# Side-chain replacements in a nanobody against sulfide dehydrogenase

The target was sulfide dehydrogenase from Gammaproteobacteria.

Target sequence: MRMIFTLAACAGLMSGPILADELFNQGKDVFQQLAQPSCSICHTLNDAGSSGEIGPKLDDLKPTAEQVANAVTGGVGIMPAFEETLSAEQIKAVAHYVSTASRQ

Starting nanobody, numbered sequentially along the chain: QLQLVESGGGLVQAGGSLRLSCTASGSTIFMGWFRQGPGKEREFVAVIWIANGNTYYVDSVKGRFTISRDNAKNTLYLQMNSLKSEDTAVYYCAAVSTANPTSLYWGKGTRVTVSS

Here is the predicted structure of the unmutated complex.
Amino acid sequence: MRMIFTLAACAGLMSGPILADELFNQGKDVFQQLAQPSCSICHTLNDAGSSGEIGPKLDDLKPTAEQVANAVTGGVGIMPAFEETLSAEQIKAVAHYVSTASRQ
Amino acid sequence: QLQLVESGGGLVQAGGSLRLSCTASGSTIFMGWFRQGPGKEREFVAVIWIANGNTYYVDSVKGRFTISRDNAKNTLYLQMNSLKSEDTAVYYCAAVSTANPTSLYWGKGTRVTVSS
Repeated sequence: MRMIFTLAACAGLMSGPILADELFNQGKDVFQQLAQPSCSICHTLNDAGSSGEIGPKLDDLKPTAEQVANAVTGGVGIMPAFEETLSAEQIKAVAHYVSTASRQ
Repeated sequence: QLQLVESGGGLVQAGGSLRLSCTASGSTIFMGWFRQGPGKEREFVAVIWIANGNTYYVDSVKGRFTISRDNAKNTLYLQMNSLKSEDTAVYYCAAVSTANPTSLYWGKGTRVTVSS
């Protein structure tokens, strides 16, 4: 009877909040709030509810996480570099968020 | 609350020049110009990043328009040369304040009319 309970722990994560992508949620917060200026000011990304038109529409561009991380770190064209104001973890989070959310 | 006051719009003949000004009431991260032509959506024209002075322009105005800033006066300029009828629009100053970096603030706009 005791050995039947061993499988329930692995399957117990049905629709629970811990399946929510924590890196995704952190990245969304970076995108909307923590970046200075906010990414929402310049970029359209439907999941974030942003409609910025200064930079490319991210839903159309569908950048990879690597492309996002490189652009956020070092800047590109009109987009400033953020490496002095965002942590490496925050850059990773926003890169994951943008690459994932732009493909929904 | 950041306030932006534009001036310098008016009627000008094609090929002519105008200089727009925008005075900000506080410190900004960037300032820029947008425009809305008759029956069109608002479009980006030019921006300047305050910390490094980098400037960017929409392709249709490159070589004709110059964005600049007087830091002592907290004033943004747009020098518009070789004006064309398609430049007819209401020009809006926009900025992101240092105090509220998640908000884009807008001026009331200044009208530019380019006649042939």

All structures and outcomes here were predicted by a model rather than measured, and real binding may differ.

## Step 1: L104R

The binder replacement L104R was predicted to impair binding. L104 had rested against target I41, whereas the arginine variant could not be placed reliably. A charged group probably suited this nonpolar helix residue poorly, and leucine stayed.

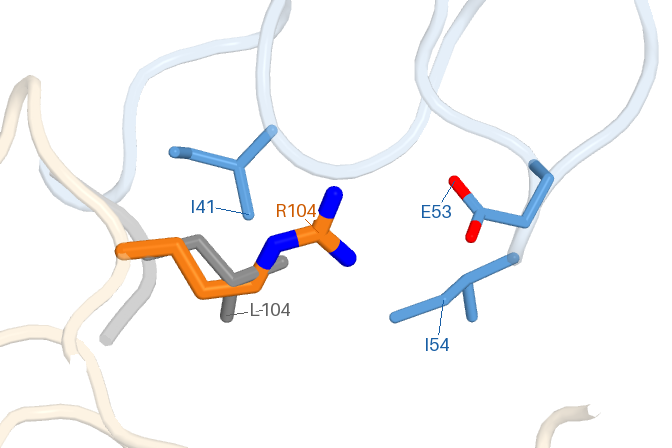
L104R near target I41, E53 and I54, with the old side chain in gray, the new one in orange and target residues in blue. Each close-up shows one of several predicted models, with close polar atoms joined by dashes; the text follows the consensus of the predictions, so the two can differ.

## Step 2: Y56K

Y56K left predicted binding about the same and was not kept. Tyrosine had touched target G77 and I78 and hydrogen-bonded to the G77 backbone. Lysine lay against target I54 and I78 and bonded to the I54 backbone instead, apparently an even trade.

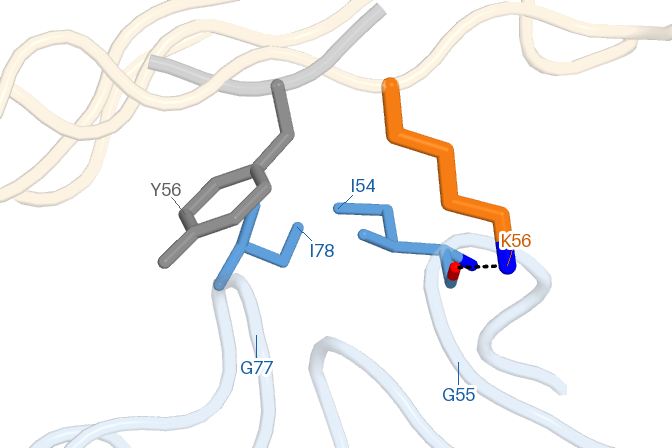
Y56K with target I54, G55, G77 and I78.

## Step 3: P101W

With P101W, the modelled interaction got weaker. Proline had contacted target Q36 while its backbone hydrogen-bonded to that of target S38. Tryptophan, perhaps too bulky beside this loop, gave no dependable arrangement and was dropped.

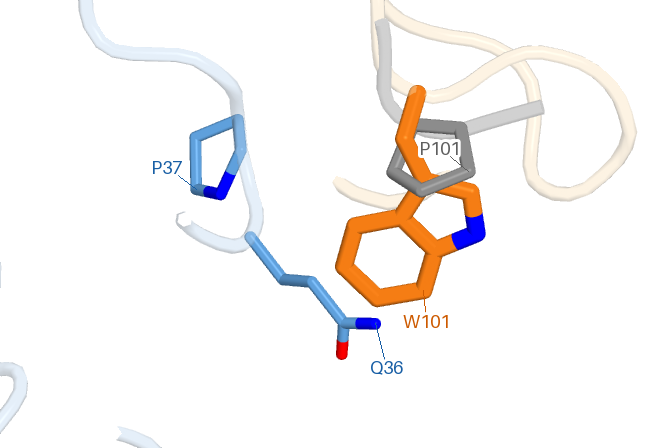
P101W beside target Q36 and P37.

## Step 4: P101D+L104V

P101D+L104V was computed to be unfavorable and was discarded. The original residues had met target Q36, S38 and I41, but the variant's placement was uncertain. Either the new charge or the shorter reach of valine could have been responsible.

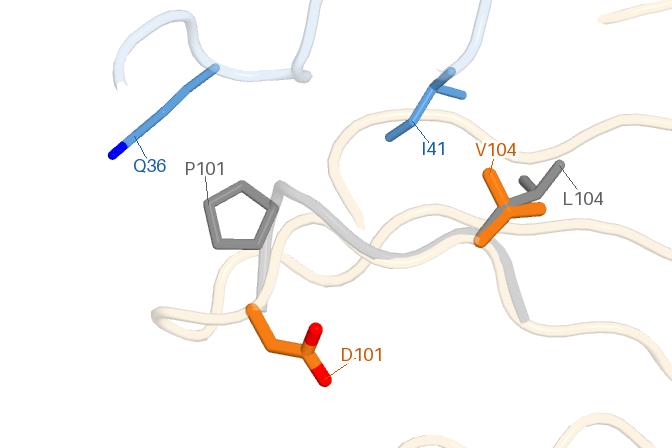
P101D+L104V laid onto the earlier design's pose, with target Q36 and I41.

## Step 5: W49L+Y56F

The predicted effect of W49L+Y56F was negative, so neither replacement was kept. W49 had lain against target P37 and P80 and hydrogen-bonded to the backbone of target I78, as Y56 had to that of G77. Neither new side chain could form such a bond, a plausible cost, although no reliable structure emerged to show it.

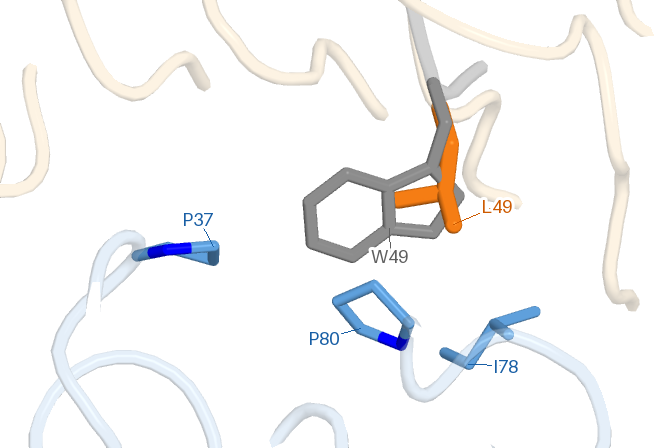
W49L with target P37, I78 and P80.

## Step 6: F30M

F30M was computed to be roughly neutral. Phenylalanine had reached target P37, I41 and I54, while methionine retained only I54, suggesting that the ring's extra contacts brought little net benefit. The starting nanobody remained the best design so far.

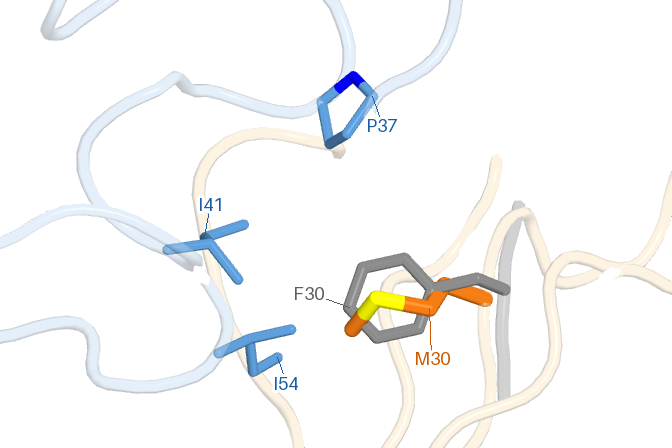
F30M near target P37, I41 and I54.

## Step 7: P101Q+S103E

P101Q+S103E made the modelled interaction much stronger, giving a new best design so far. Q101 preserved the contact with target Q36 and the backbone bond to S38, and also lay against target P37. Binder position 103 only grazed target I41, before and after. Fuller contact with the target loop may explain the gain, but the two replacements were not tested apart.

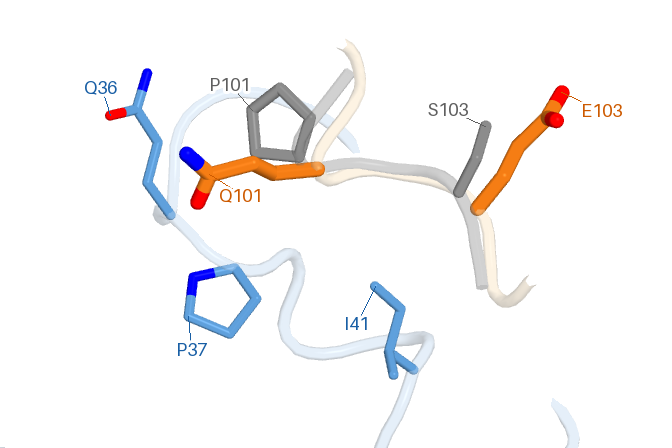
P101Q+S103E with target Q36, P37 and I41.

## Step 8: A99E+L104F

A99E+L104F was predicted to improve binding, and both replacements were carried forward. Position 99 had no lasting target contact in either form. F104 spanned target I41 and I54, where leucine had reached only I41, so the larger nonpolar surface was a plausible contributor, though its effect was not isolated.

Elsewhere, binder F30 exchanged target P37 for C42, binder V47 gained target I54, and binder F44 formed a backbone hydrogen bond to target E53.

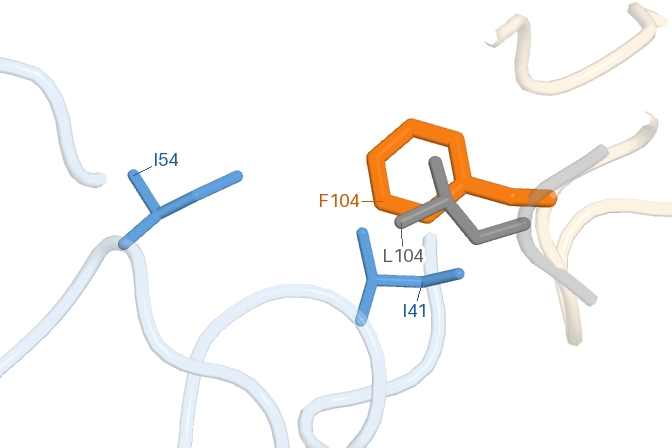
L104F beside target I41 and I54.

## Step 9: Q101P+E103S

Restoring two starting residues with Q101P+E103S was computed to be highly unfavorable. The fit of Q101 along target Q36, P37 and S38 gave way to an uncertain placement. Q101 and E103 were retained, since the pair evidently still mattered alongside E99 and F104.

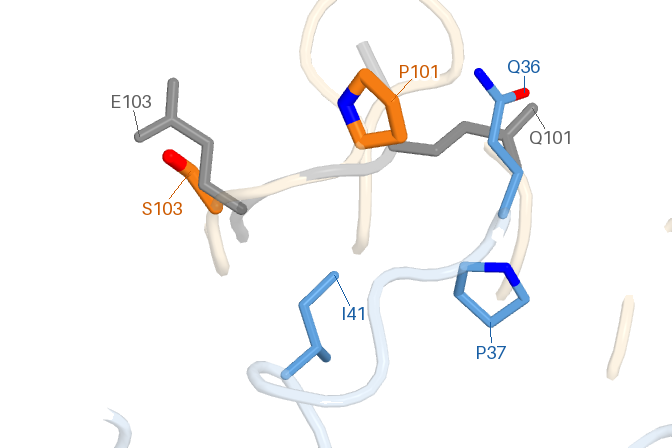
Q101P+E103S with target Q36, P37 and I41.

## Step 10: Q101F+F104E

Q101F+F104E had a strongly negative predicted effect and was rejected. It removed the glutamine beside target Q36 and P37 and put a charge where a ring had covered target I41 and I54. Burying a carboxylate against isoleucines is generally costly, but without a trustworthy structure the cause remained open.

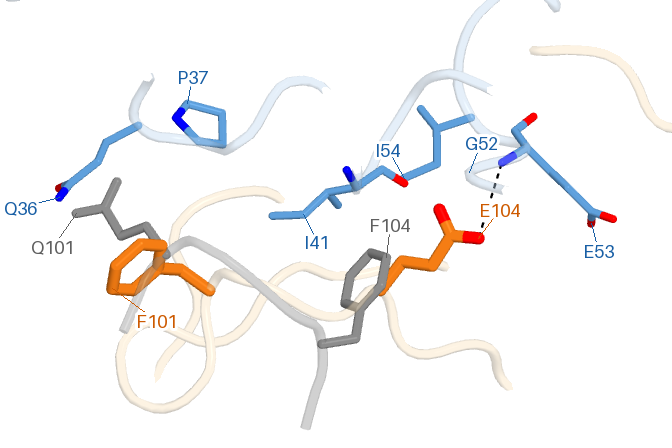
Q101F+F104E with target Q36, P37, I41, G52, E53 and I54.

## Step 11: V47T+Q101M

The modelled interaction became far weaker with V47T+Q101M, which was set aside. Threonine added a hydroxyl where valine had touched target I54, and methionine removed the amide near target Q36 and P37. Either change in polarity might have hurt, and the new contacts could not be established.

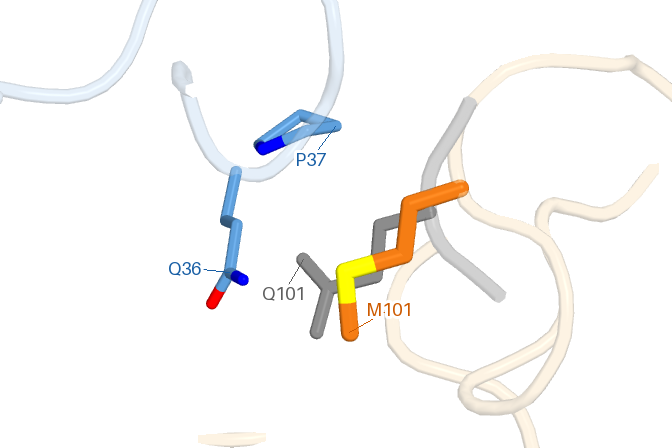
Q101M near target Q36 and P37.

## Step 12: Q101I

Q101I alone was predicted to impair binding severely, so glutamine stayed. The model could not settle on a position for the variant. Because E103 was still present, this step showed that residue 101 mattered in itself. Its flexible, uncharged polar side chain may have fitted target Q36 and P37 while accommodating the backbone bond to S38.

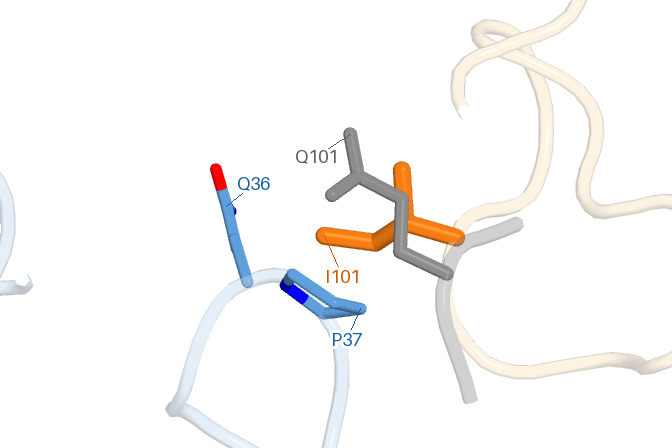
Q101I laid onto the earlier design's pose, with target Q36 and P37.

## Step 13: T28H

T28H made no appreciable difference to predicted binding and was not adopted. Neither threonine nor histidine made persistent contact with the target, consistent with a position outside the interface.

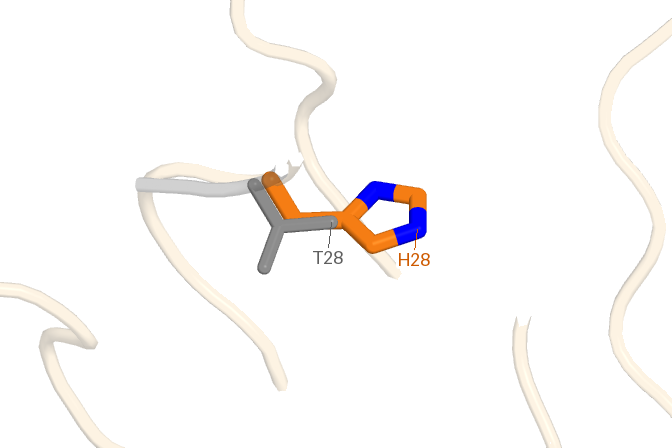
T28H, with no target residue close enough to be drawn.

## Step 14: W49I+Q101P

W49I+Q101P was computed to be very unfavorable and went no further. W49 had covered target P37, I78 and P80 and bonded to the I78 backbone, while Q101 had also touched target P37. The variant had no well-defined placement, and losing glutamine could have accounted for the decline whatever the tryptophan contributed.

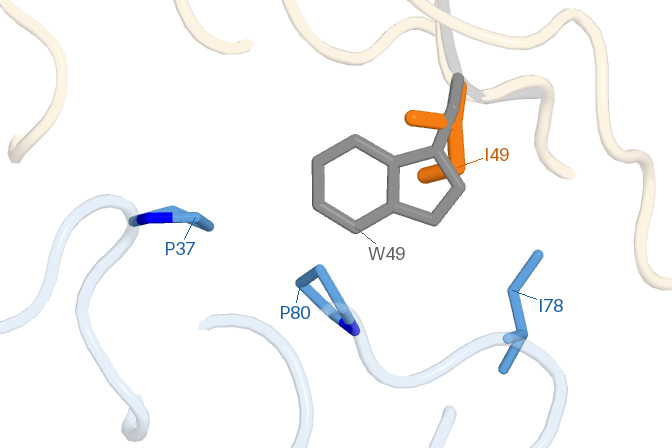
W49I laid onto the earlier design's pose, with target P37, I78 and P80.

## Step 15: Y56V

Y56V weakened the modelled interaction, and tyrosine was retained. By this stage Y56 lay against target I54 and I78. Valine touched only I78, and the backbone bond from binder F44 to target E53 disappeared. Since lysine had been tolerated earlier, reach seemed more important here than an aromatic ring.

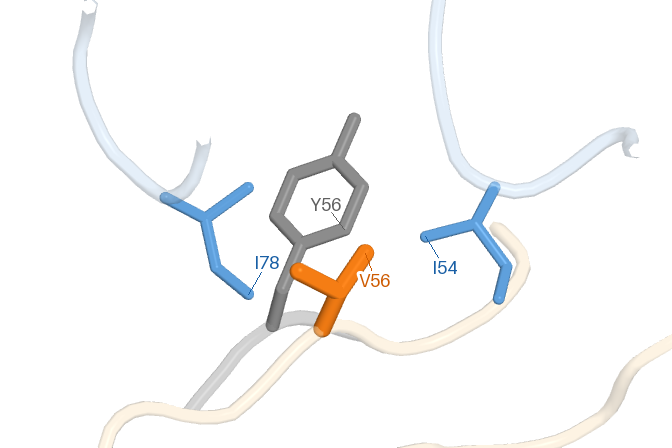
Y56V beside target I54 and I78.

## Step 16: F30L

The predicted effect of F30L was positive, and the variant became the best design so far. Phenylalanine had contacted target I41, C42 and I54, yet leucine merely brushed I41. The contacts did not explain the gain, although, as with methionine, the ring appeared dispensable.

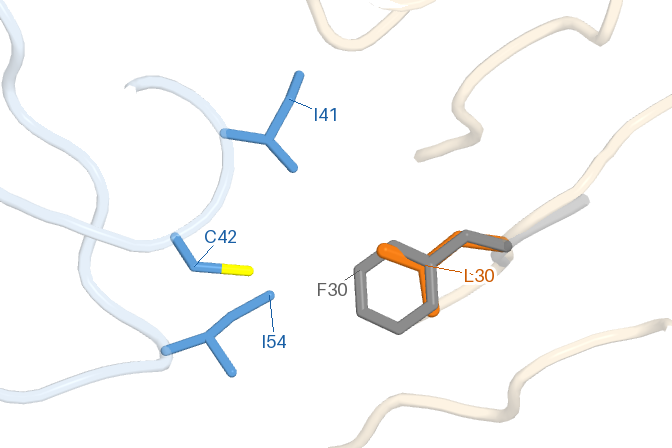
F30L with target I41, C42 and I54.

## Step 17: L30I+F104Y

L30I+F104Y was predicted to impair binding greatly and was not kept. I30 met target P37, where leucine had only skimmed I41. Y104 stayed against target I41 and hydrogen-bonded to its backbone, but lost I54. The new bond may not have repaid the lost nonpolar contact, though the altered branching at position 30 could also have contributed.

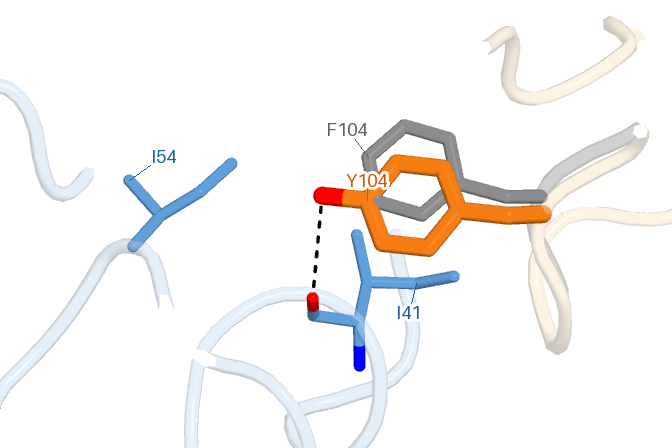
F104Y near target I41 and I54.

## Step 18: Y56F+F104V

With Y56F+F104V, the modelled interaction got weaker, and the pair was dropped. F56 preserved tyrosine's contacts with target I54 and I78, whereas V104 reached target I41 but no longer I54. This pointed toward the smaller residue at 104, without excluding a role for the missing hydroxyl at 56.

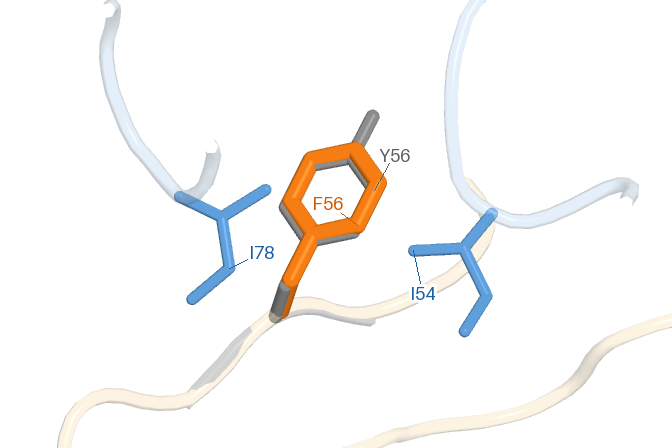
Y56F with target I54 and I78.

## Step 19: T102I+F104M

T102I+F104M was computed to be strongly unfavorable and was discarded. T102 had sat against target S38, and F104 across target I41 and I54. The variant's placement was too uncertain to tell whether losing the small polar residue or the rigid ring mattered more.

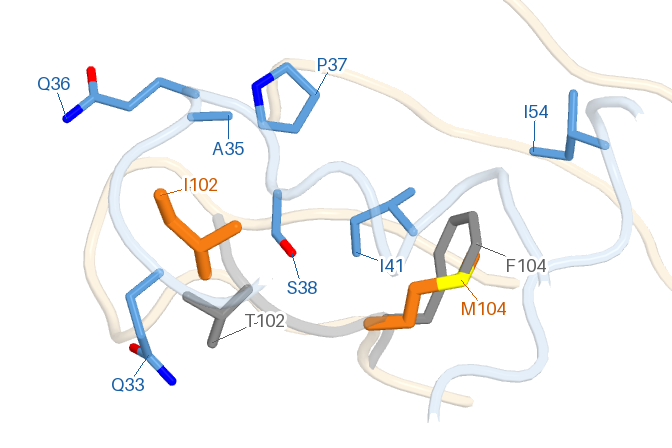
T102I+F104M laid onto the earlier design's pose, with target residues including S38, I41 and I54.

## The final design: F30L+A99E+P101Q+S103E+L104F

The best design overall came from step 16 and included the replacements from steps 7 and 8. It was predicted to bind far better than the starting nanobody, and its interface was modelled with confidence.

Final sequence: QLQLVESGGGLVQAGGSLRLSCTASGSTILMGWFRQGPGKEREFVAVIWIANGNTYYVDSVKGRFTISRDNAKNTLYLQMNSLKSEDTAVYYCAAVSTENQTEFYWGKGTRVTVSS

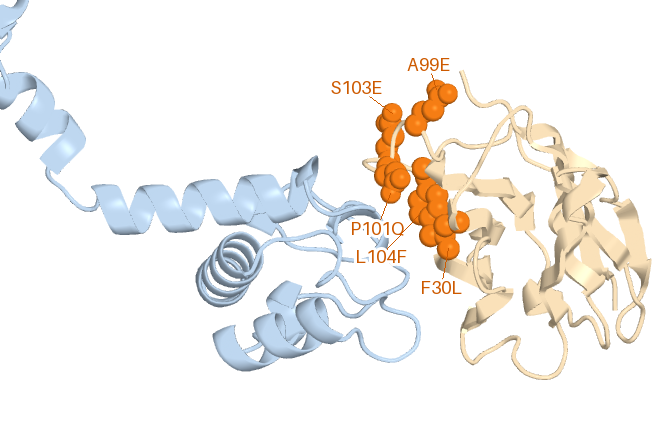
The final complex, with the target in pale blue, the binder in pale orange and side chains that differ from the start as orange spheres.

## What this target wants from a binder

The predictions favored nonpolar cover for target I41, in a helix, and I54, in a loop. Binder F104 bridged the two, with V96 on the former and F34, F44, V47 and Y56 on the latter. Binder F44 added a backbone hydrogen bond to target E53.

Along the target loop from Q36 to S38, they favored glutamine at binder position 101, bonded backbone to backbone with S38, while binder I29 and T102 touched the same loop. Around target I78 and P80, the preferred design used a tryptophan at 49 for both packing and hydrogen bonding, and a side chain at 56 long enough to reach target I54 as well. Leucine was preferred to phenylalanine at binder position 30. Binder E99 and E103 had no separately demonstrated benefit.

Single replacements argued against arginine at 104, tryptophan or isoleucine at 101, and valine at 56. Every variant that gave up W49 or F104 also had weaker predicted binding, although each carried a second replacement.